Substitutions in a minibinder against an IPExxxVDY family protein

Target, an IPExxxVDY family protein from Flavobacteriaceae (possibly a single domain of it): MKCPSLQILNTTAHGRFTYCHNSKLFQFVFNNLCFELYEWELRTFIEYLYDIDVLYWEQQLQAYPHDRKIPISVGKSHFIILMKRTEILELKELLSPAPKHRILTSQEIDYSLEYN

Starting binder, 63 residues: NSEIIIRKKAEILGYEVTVLVDEDGNIMVADEPEDGDLTQEELVEFVIQFYDVVDEEKARQAQ

Structure prediction before any mutation:
């Protein structure tokens, strides 16, 4: 990580979501896989996640003894990654860091001001 | 950094791909077709053949 101006947006059990003010790139790490996305790629990916028919994939592959059944493509990575239902739910939570009514804590505000 | 424990070149639905499994259990395919090249039904078949490659390689490594 070579970003002098990194903002942590969210953390979950298996994920970390950040934004670099210097490069203007979003990053997320999930299950130790790291992805970098422009804002428009991130927005497209989030819409994609919410449109995934998890039940369809679980049904099509129910005869197979593997728990990761849902194929995910991230931005321009040229990878398909298989994930399971709980991982999809966690990833949705990770990439939605601001509840509609959440106000930043004083610690979060102080950290942001330090970089201004 | 998760270490790759399976790395196997394969042909799936006419595409040359590399199947990857790491020690965290992430299952990945590199060099996959561009978006829009596969219908949803073709993607199901792709994932099935993908599993077959993984299972065959795990069986080979277990010998």
């Amino acid at each position: 990580m070579k970003c002098p101006s990194l903002q942590i947006l969210n953390t979950t059990a298996h994920g970390r979501f950040t934004y670099c003010h210097n490069s203007k790139l979003f990053q997320f790490v999930f299950n130790n896989l790291c992805f970098e996305l422009y804002e428009w790629e991130l927005r497209t990916f989030i819409e994609y996640l919410y449109d995934i028919d998890v039940l369809y994939w679980e049904q099509q592959l129910q005869a197979y003894p593997h728990d990761r059944k849902i194929p995910i493509s991230v931005g321009k990575s040229h990878f398909i990654i298989l994930m399971k239902r709980t991982e999809i739910l966690e990833l949705k939570e990770l990439l939605s860091p601001a509840p509609k009514h959440r106000i930043l804590t004083s610690q979060e505000i102080d950290y942001s001001l330090e970089y201004n | 950094n998760s270490e790759i424990i399976i790395r196997k070149k394969a042909e799936i639905l006419g595409y040359e791909v590399t199947v990857l499994v790491d020690e965290d259990g992430n299952i990945m395919v590199a060099d996959e077709p561009e978006d829009g090249d596969l219908t949803q039904e073709e993607l199901v078949e792709f994932v099935i053949q993908f599993y077959d490659v993984v299972d065959e390689e795990k069986a080979r490594q277990a010998q």

The site had two parts. The binder's third strand and the loop after it paired with the target backbone at H78, I80 and L82, laying side chains against target L33, F79 and I81. The binder's helix covered a neighboring, largely hydrophobic surface that included target Y56, W57, L61, Y64 and P71, and formed hydrogen bonds to target H66 and R68. All structures and outcomes described here are a model's predictions, plausible but untested by experiment. Each mutant was built on the working design, the best one up to that point.

1. D55H replaced an aspartate in the binder's helix that hydrogen-bonded to target H66. The mutant was far inferior to the starting design by the score. The model could no longer place the binder reliably, so no new contacts could be read. A carboxylate probably suited H66 as a hydrogen-bond acceptor in a way that a bulkier, mostly neutral imidazole could not. D55 stayed.

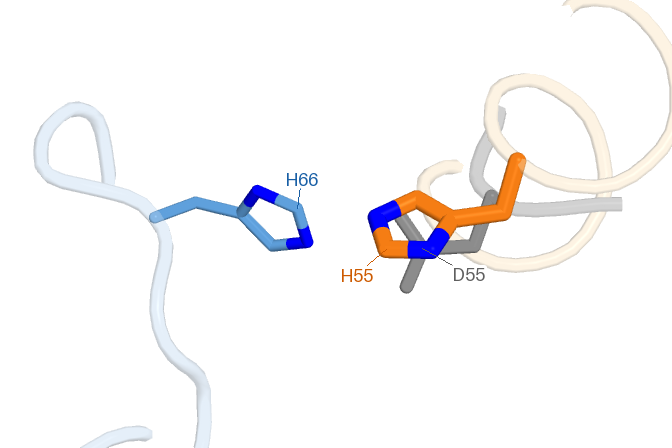
D55H beside target H66, with the old side chain in gray, the new one in orange and the target residue in blue. The close-ups each come from a single predicted structure, whose polar contacts are dashed; the text goes by what most predictions agree on, which may be fewer bonds.

2. L43W enlarged a helix leucine that rested against target W57 and P71. By the score it was far inferior to the working design, and it was dropped. No dependable binding arrangement emerged. Tryptophan is also hydrophobic, so the likely problem was size, with a rigid indole forced into a space that fitted leucine.

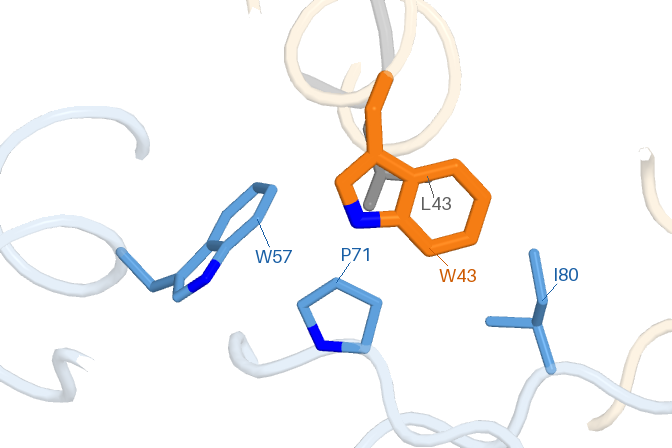
L43W overlaid on the earlier design's pose, with target W57, P71 and I80.

3. Y51S removed a helix tyrosine that lay against target H66 and L82 and hydrogen-bonded to the backbone of target R68. The result was inferior by the score, and Y51 was retained. Serine hardly reached H66 or L82 and lost the hydrogen bond, although binder D55 gained packing against H66. The tyrosine apparently served both to cover surface and to hold a hydroxyl far from the helix.

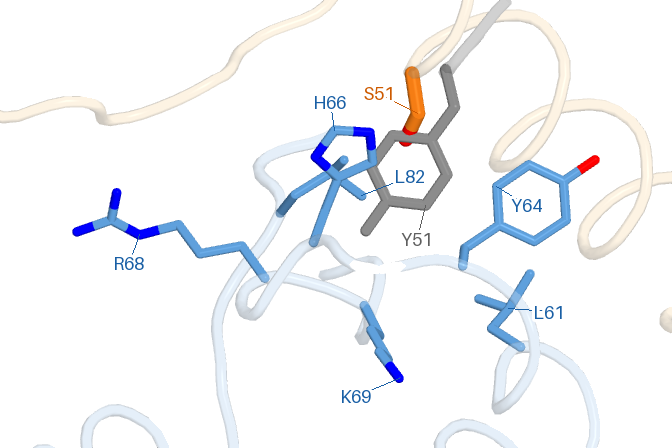
Y51S among target L61, Y64, H66, R68, K69 and L82.

4. M28E put a carboxylate on the third strand, where methionine had contacted target L33 and I81. This mutant proved far inferior by the score and was set aside. Its position on the target became uncertain. Burying a charge against aliphatic side chains would cost glutamate its water without supplying a polar partner, which may explain the loss.

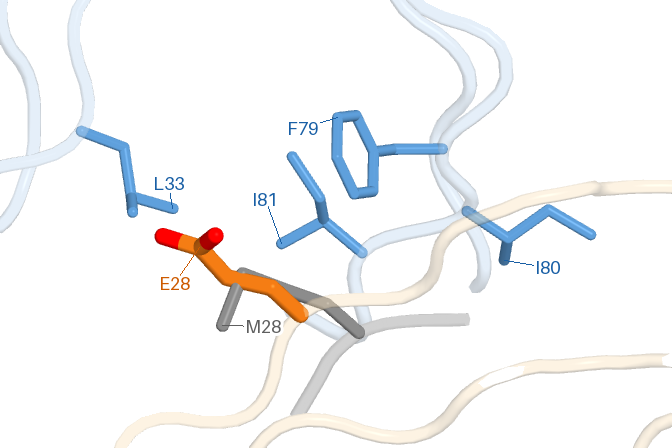
M28E overlaid on the earlier design's pose, with target L33, F79, I80 and I81.

5. I48L exchanged a helix isoleucine, in contact with target L61 and Y64, for its isomer. The score was about level with that of the working design, which kept I48. Leucine touched the same residues, suggesting that this patch accepted either branching pattern in a hydrophobic side chain of that size.

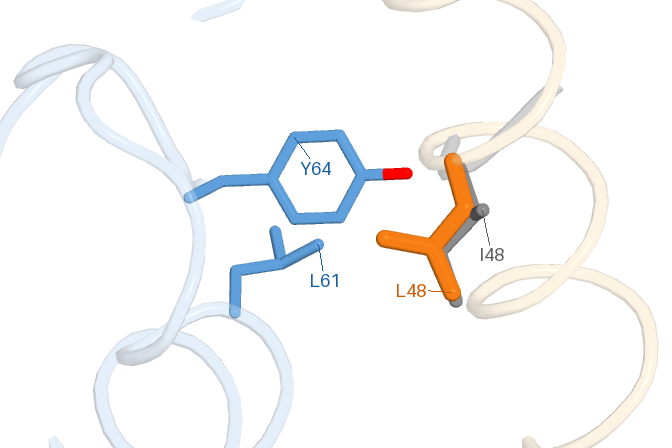
I48L next to target L61 and Y64.

6. Q40Y introduced an aromatic ring at a helix glutamine that leaned on target Y56. The mutant was neither superior nor inferior by the score and was not adopted. Tyrosine reached target W57 as well as Y56, while binder M28 lost its contact with target I81. The changes may have offset each other, or packing at position 40 may have mattered little.

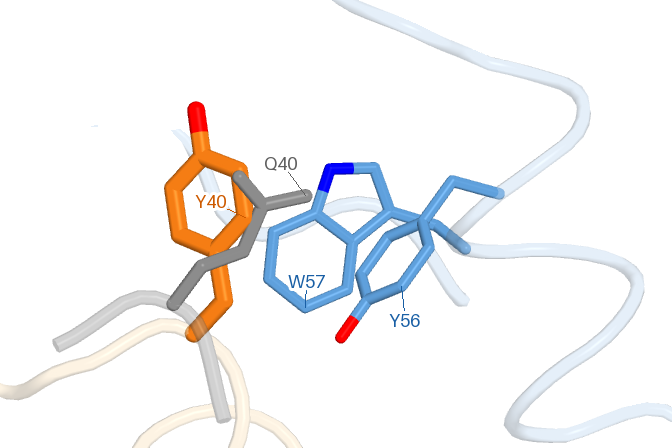
Q40Y with target Y56 and W57.

7. A30V added bulk to a third-strand alanine that touched target F79. It left the score essentially unchanged, so A30 remained. Valine met the same phenylalanine and found no further steady partner. Although β-branched residues generally suit strands, the extra methyl groups seemed to add little here.

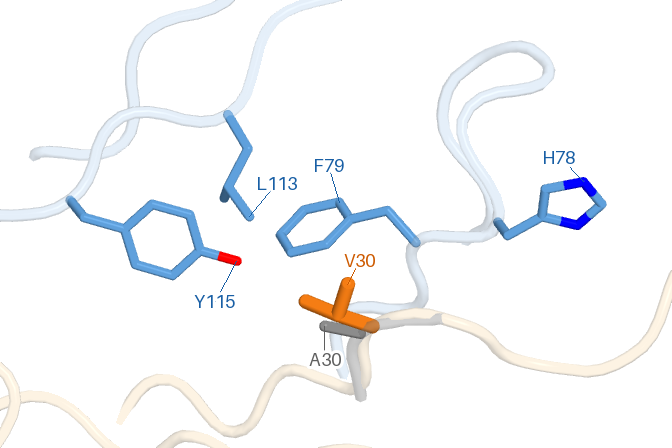
A30V near target H78, F79, L113 and Y115.

8. Q40S shortened the helix glutamine that sat against target Y56. By the score, mutant and working design were comparable, and Q40 was kept. Serine still contacted Y56. With glutamine, tyrosine and serine all performing alike, this position appeared to make few demands on its side chain.

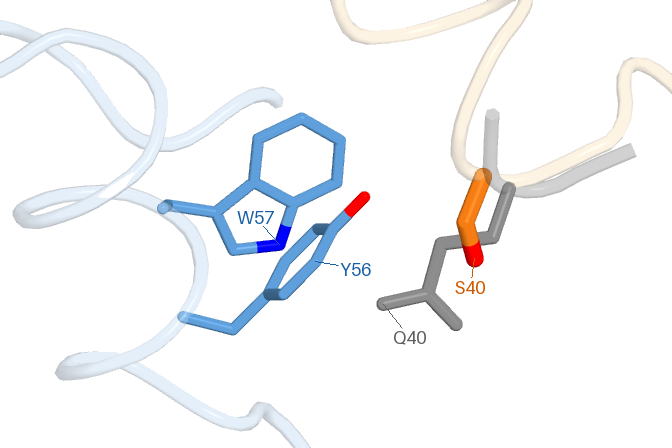
Q40S with target Y56 and W57.

9. D35I changed an aspartate in the loop between the binder's third strand and helix, where it had no consistent contact with the target. The mutant was superior by the score and became the working design. Isoleucine settled against target P71, I72, S73 and I80, while binder E32 gave up its contacts with target H78 and I80. The gain probably came from covering a mostly nonpolar patch that offered little to a carboxylate.

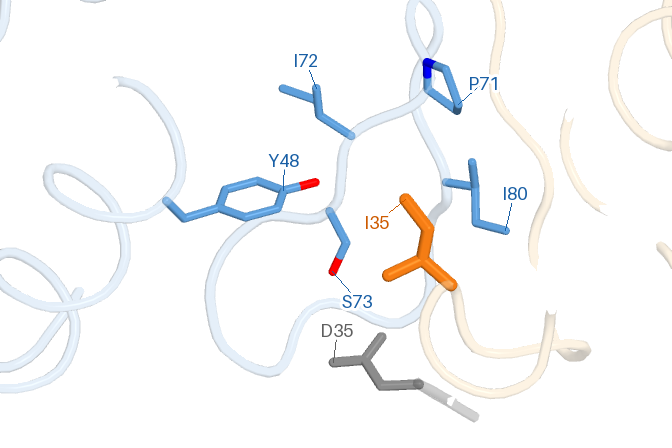
D35I, with the earlier binder overlaid on the mutant's pose, near target Y48, P71, I72, S73 and I80.

10. D31L replaced another aspartate in that loop, one whose backbone hydrogen-bonded to the backbone of target H78. It was inferior by the score to the D35I working design and was discarded. Leucine kept that bond, added another from its backbone to H78, and touched target H78 and I80. Nearby contacts rearranged: binder E34 met target H78, and binder N26 shifted from target L33 to N31. Binder I35 gained a backbone bond to target S77 but left target P71 and I72. Losing that packing may have outweighed all the additions.

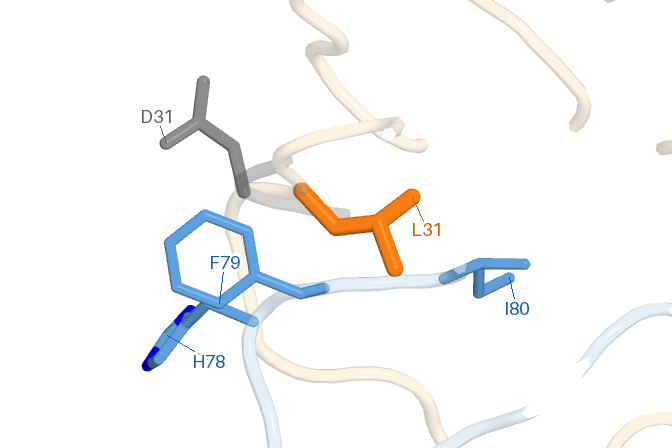
D31L alongside target H78, F79 and I80.

11. N1M altered the binder's first residue, which made no lasting contact with the target. The score showed no real difference, and the substitution was not carried forward. Methionine did reach target L33, but a contact made by a presumably mobile chain end may have been worth little.

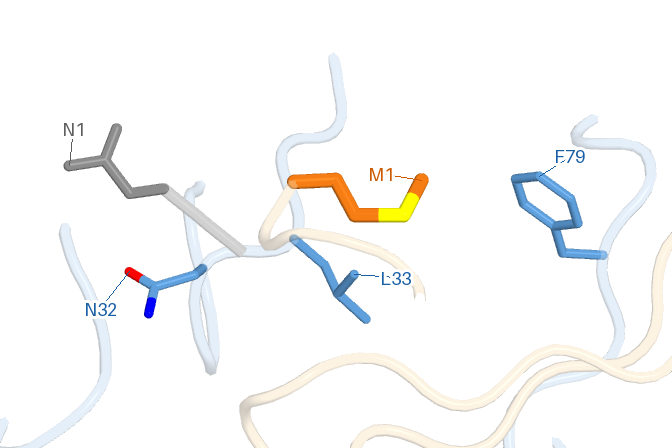
N1M, with the earlier binder overlaid on the mutant's pose, near target N32, L33 and F79.

12. E32A trimmed a loop glutamate that had no stable target contact in the working design. This mutant came out superior by the score and was carried forward with D35I. A32 formed backbone hydrogen bonds to target H78 and took up contact with target I80, which binder I35 released. Farther away, binder S2 and N26 gained hydrogen bonds to target N32 and N31, respectively, while N26 left target L33 and binder M28 left target I81. A small, neutral side chain plausibly let the loop lie closer and extend the backbone pairing.

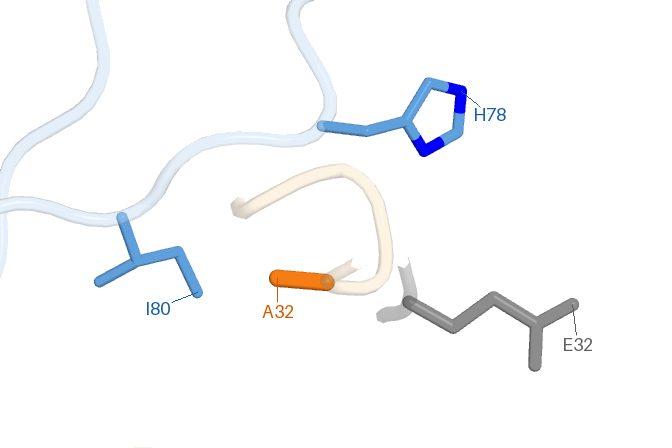
E32A beside target H78 and I80.

13. F50V placed a smaller hydrophobic residue at a helix phenylalanine that pressed on target L82. By the score it was superior, and it joined D35I and E32A in the working design. Valine only grazed L82, and the neighboring binder Y51 gained contact with target L61. Removing the ring may have let the helix seat differently, though the contacts alone did not clearly explain the gain.

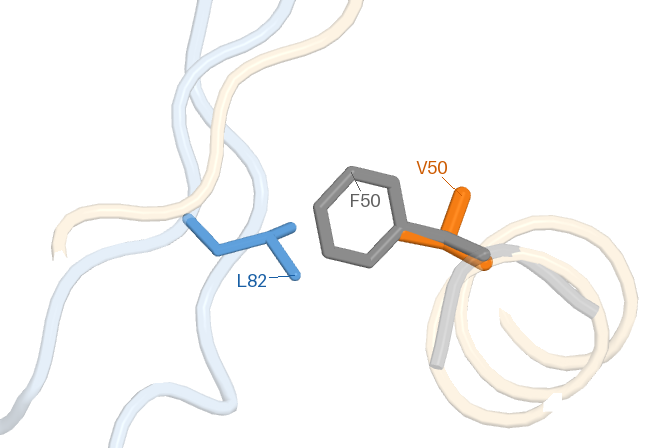
F50V next to target L82.

14. F46M swapped a helix phenylalanine lying against target I80 for a flexible thioether side chain. The mutant roughly tied with the working design by the score, and F46 stayed. Methionine made only marginal contact with I80. Contacts that the working design had between binder Q40 and target W57, and between binder Y51 and target L61, also lapsed. Neither these nor the ring appeared to be essential.

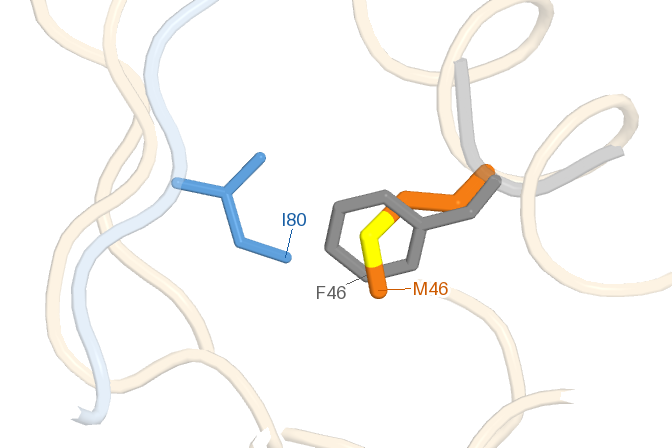
F46M next to target I80.

15. E34K reversed the charge of a loop glutamate that lay alongside target K76. The score hardly moved, and the working design kept E34. Lysine still touched K76 and also reached target H78. An important salt bridge should have suffered from the reversal, so charge pairing probably contributed little here.

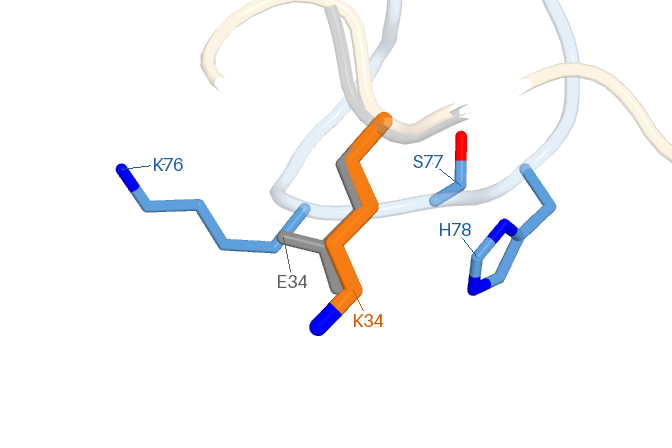
E34K with target K76, S77 and H78.

16. V44Y enlarged a helix valine that contacted target Y56, W57 and Q60. The outcome was on a par with the working design by the score, and V44 was retained. Tyrosine kept W57 and Q60 but traded Y56 for target L61. Binder I48 lost L61 and binder Q40 lost W57, while binder I35 regained target I80. The ring seemed to redistribute packing without improving it.

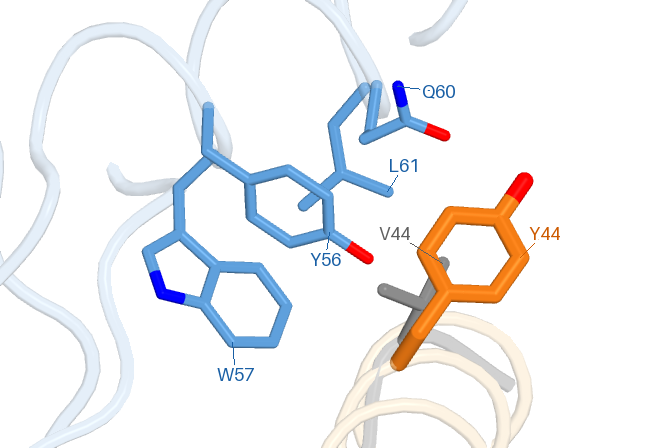
V44Y among target Y56, W57, Q60 and L61.

The best design overall carried E32A, D35I and F50V. It was far superior to the starting design by the score, and its interface was predicted with confidence.

Final binder: NSEIIIRKKAEILGYEVTVLVDEDGNIMVADAPEIGDLTQEELVEFVIQVYDVVDEEKARQAQ

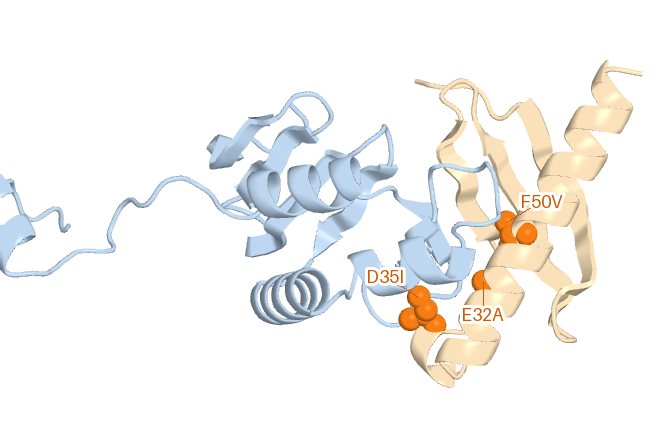
The whole final complex, with the target in pale blue, the binder in pale orange and the side chains that differ from the start as orange spheres.

Against this target, the predictions favored a binder that paired its backbone with target H78, I80 and L82 and laid a helix over the adjacent hydrophobic surface. The side chains that appeared to carry the modelled interface were a nonpolar M28 against target L33 and I81, a medium-sized aliphatic L43 against target W57 and P71, Y51 reaching target H66 and the R68 backbone, and D55 as a hydrogen-bond partner for H66. Each was tested with only one substitution, so other residues might also serve.

In the connecting loop, the predictions preferred a small, neutral residue at binder position 32 and a hydrophobic one at 35, facing target P71 and I72. On the helix they preferred valine to phenylalanine at 50. Binder positions 1, 30, 34, 40, 44, 46 and 48 tolerated the substitutions tried without benefiting, even where new contacts appeared. The predictions disfavored a negative charge at 28, a bulky ring at 43, a short side chain at 51, histidine in place of the acid at 55, and leucine at 31, which appeared to draw binder I35 away from its hydrophobic patch.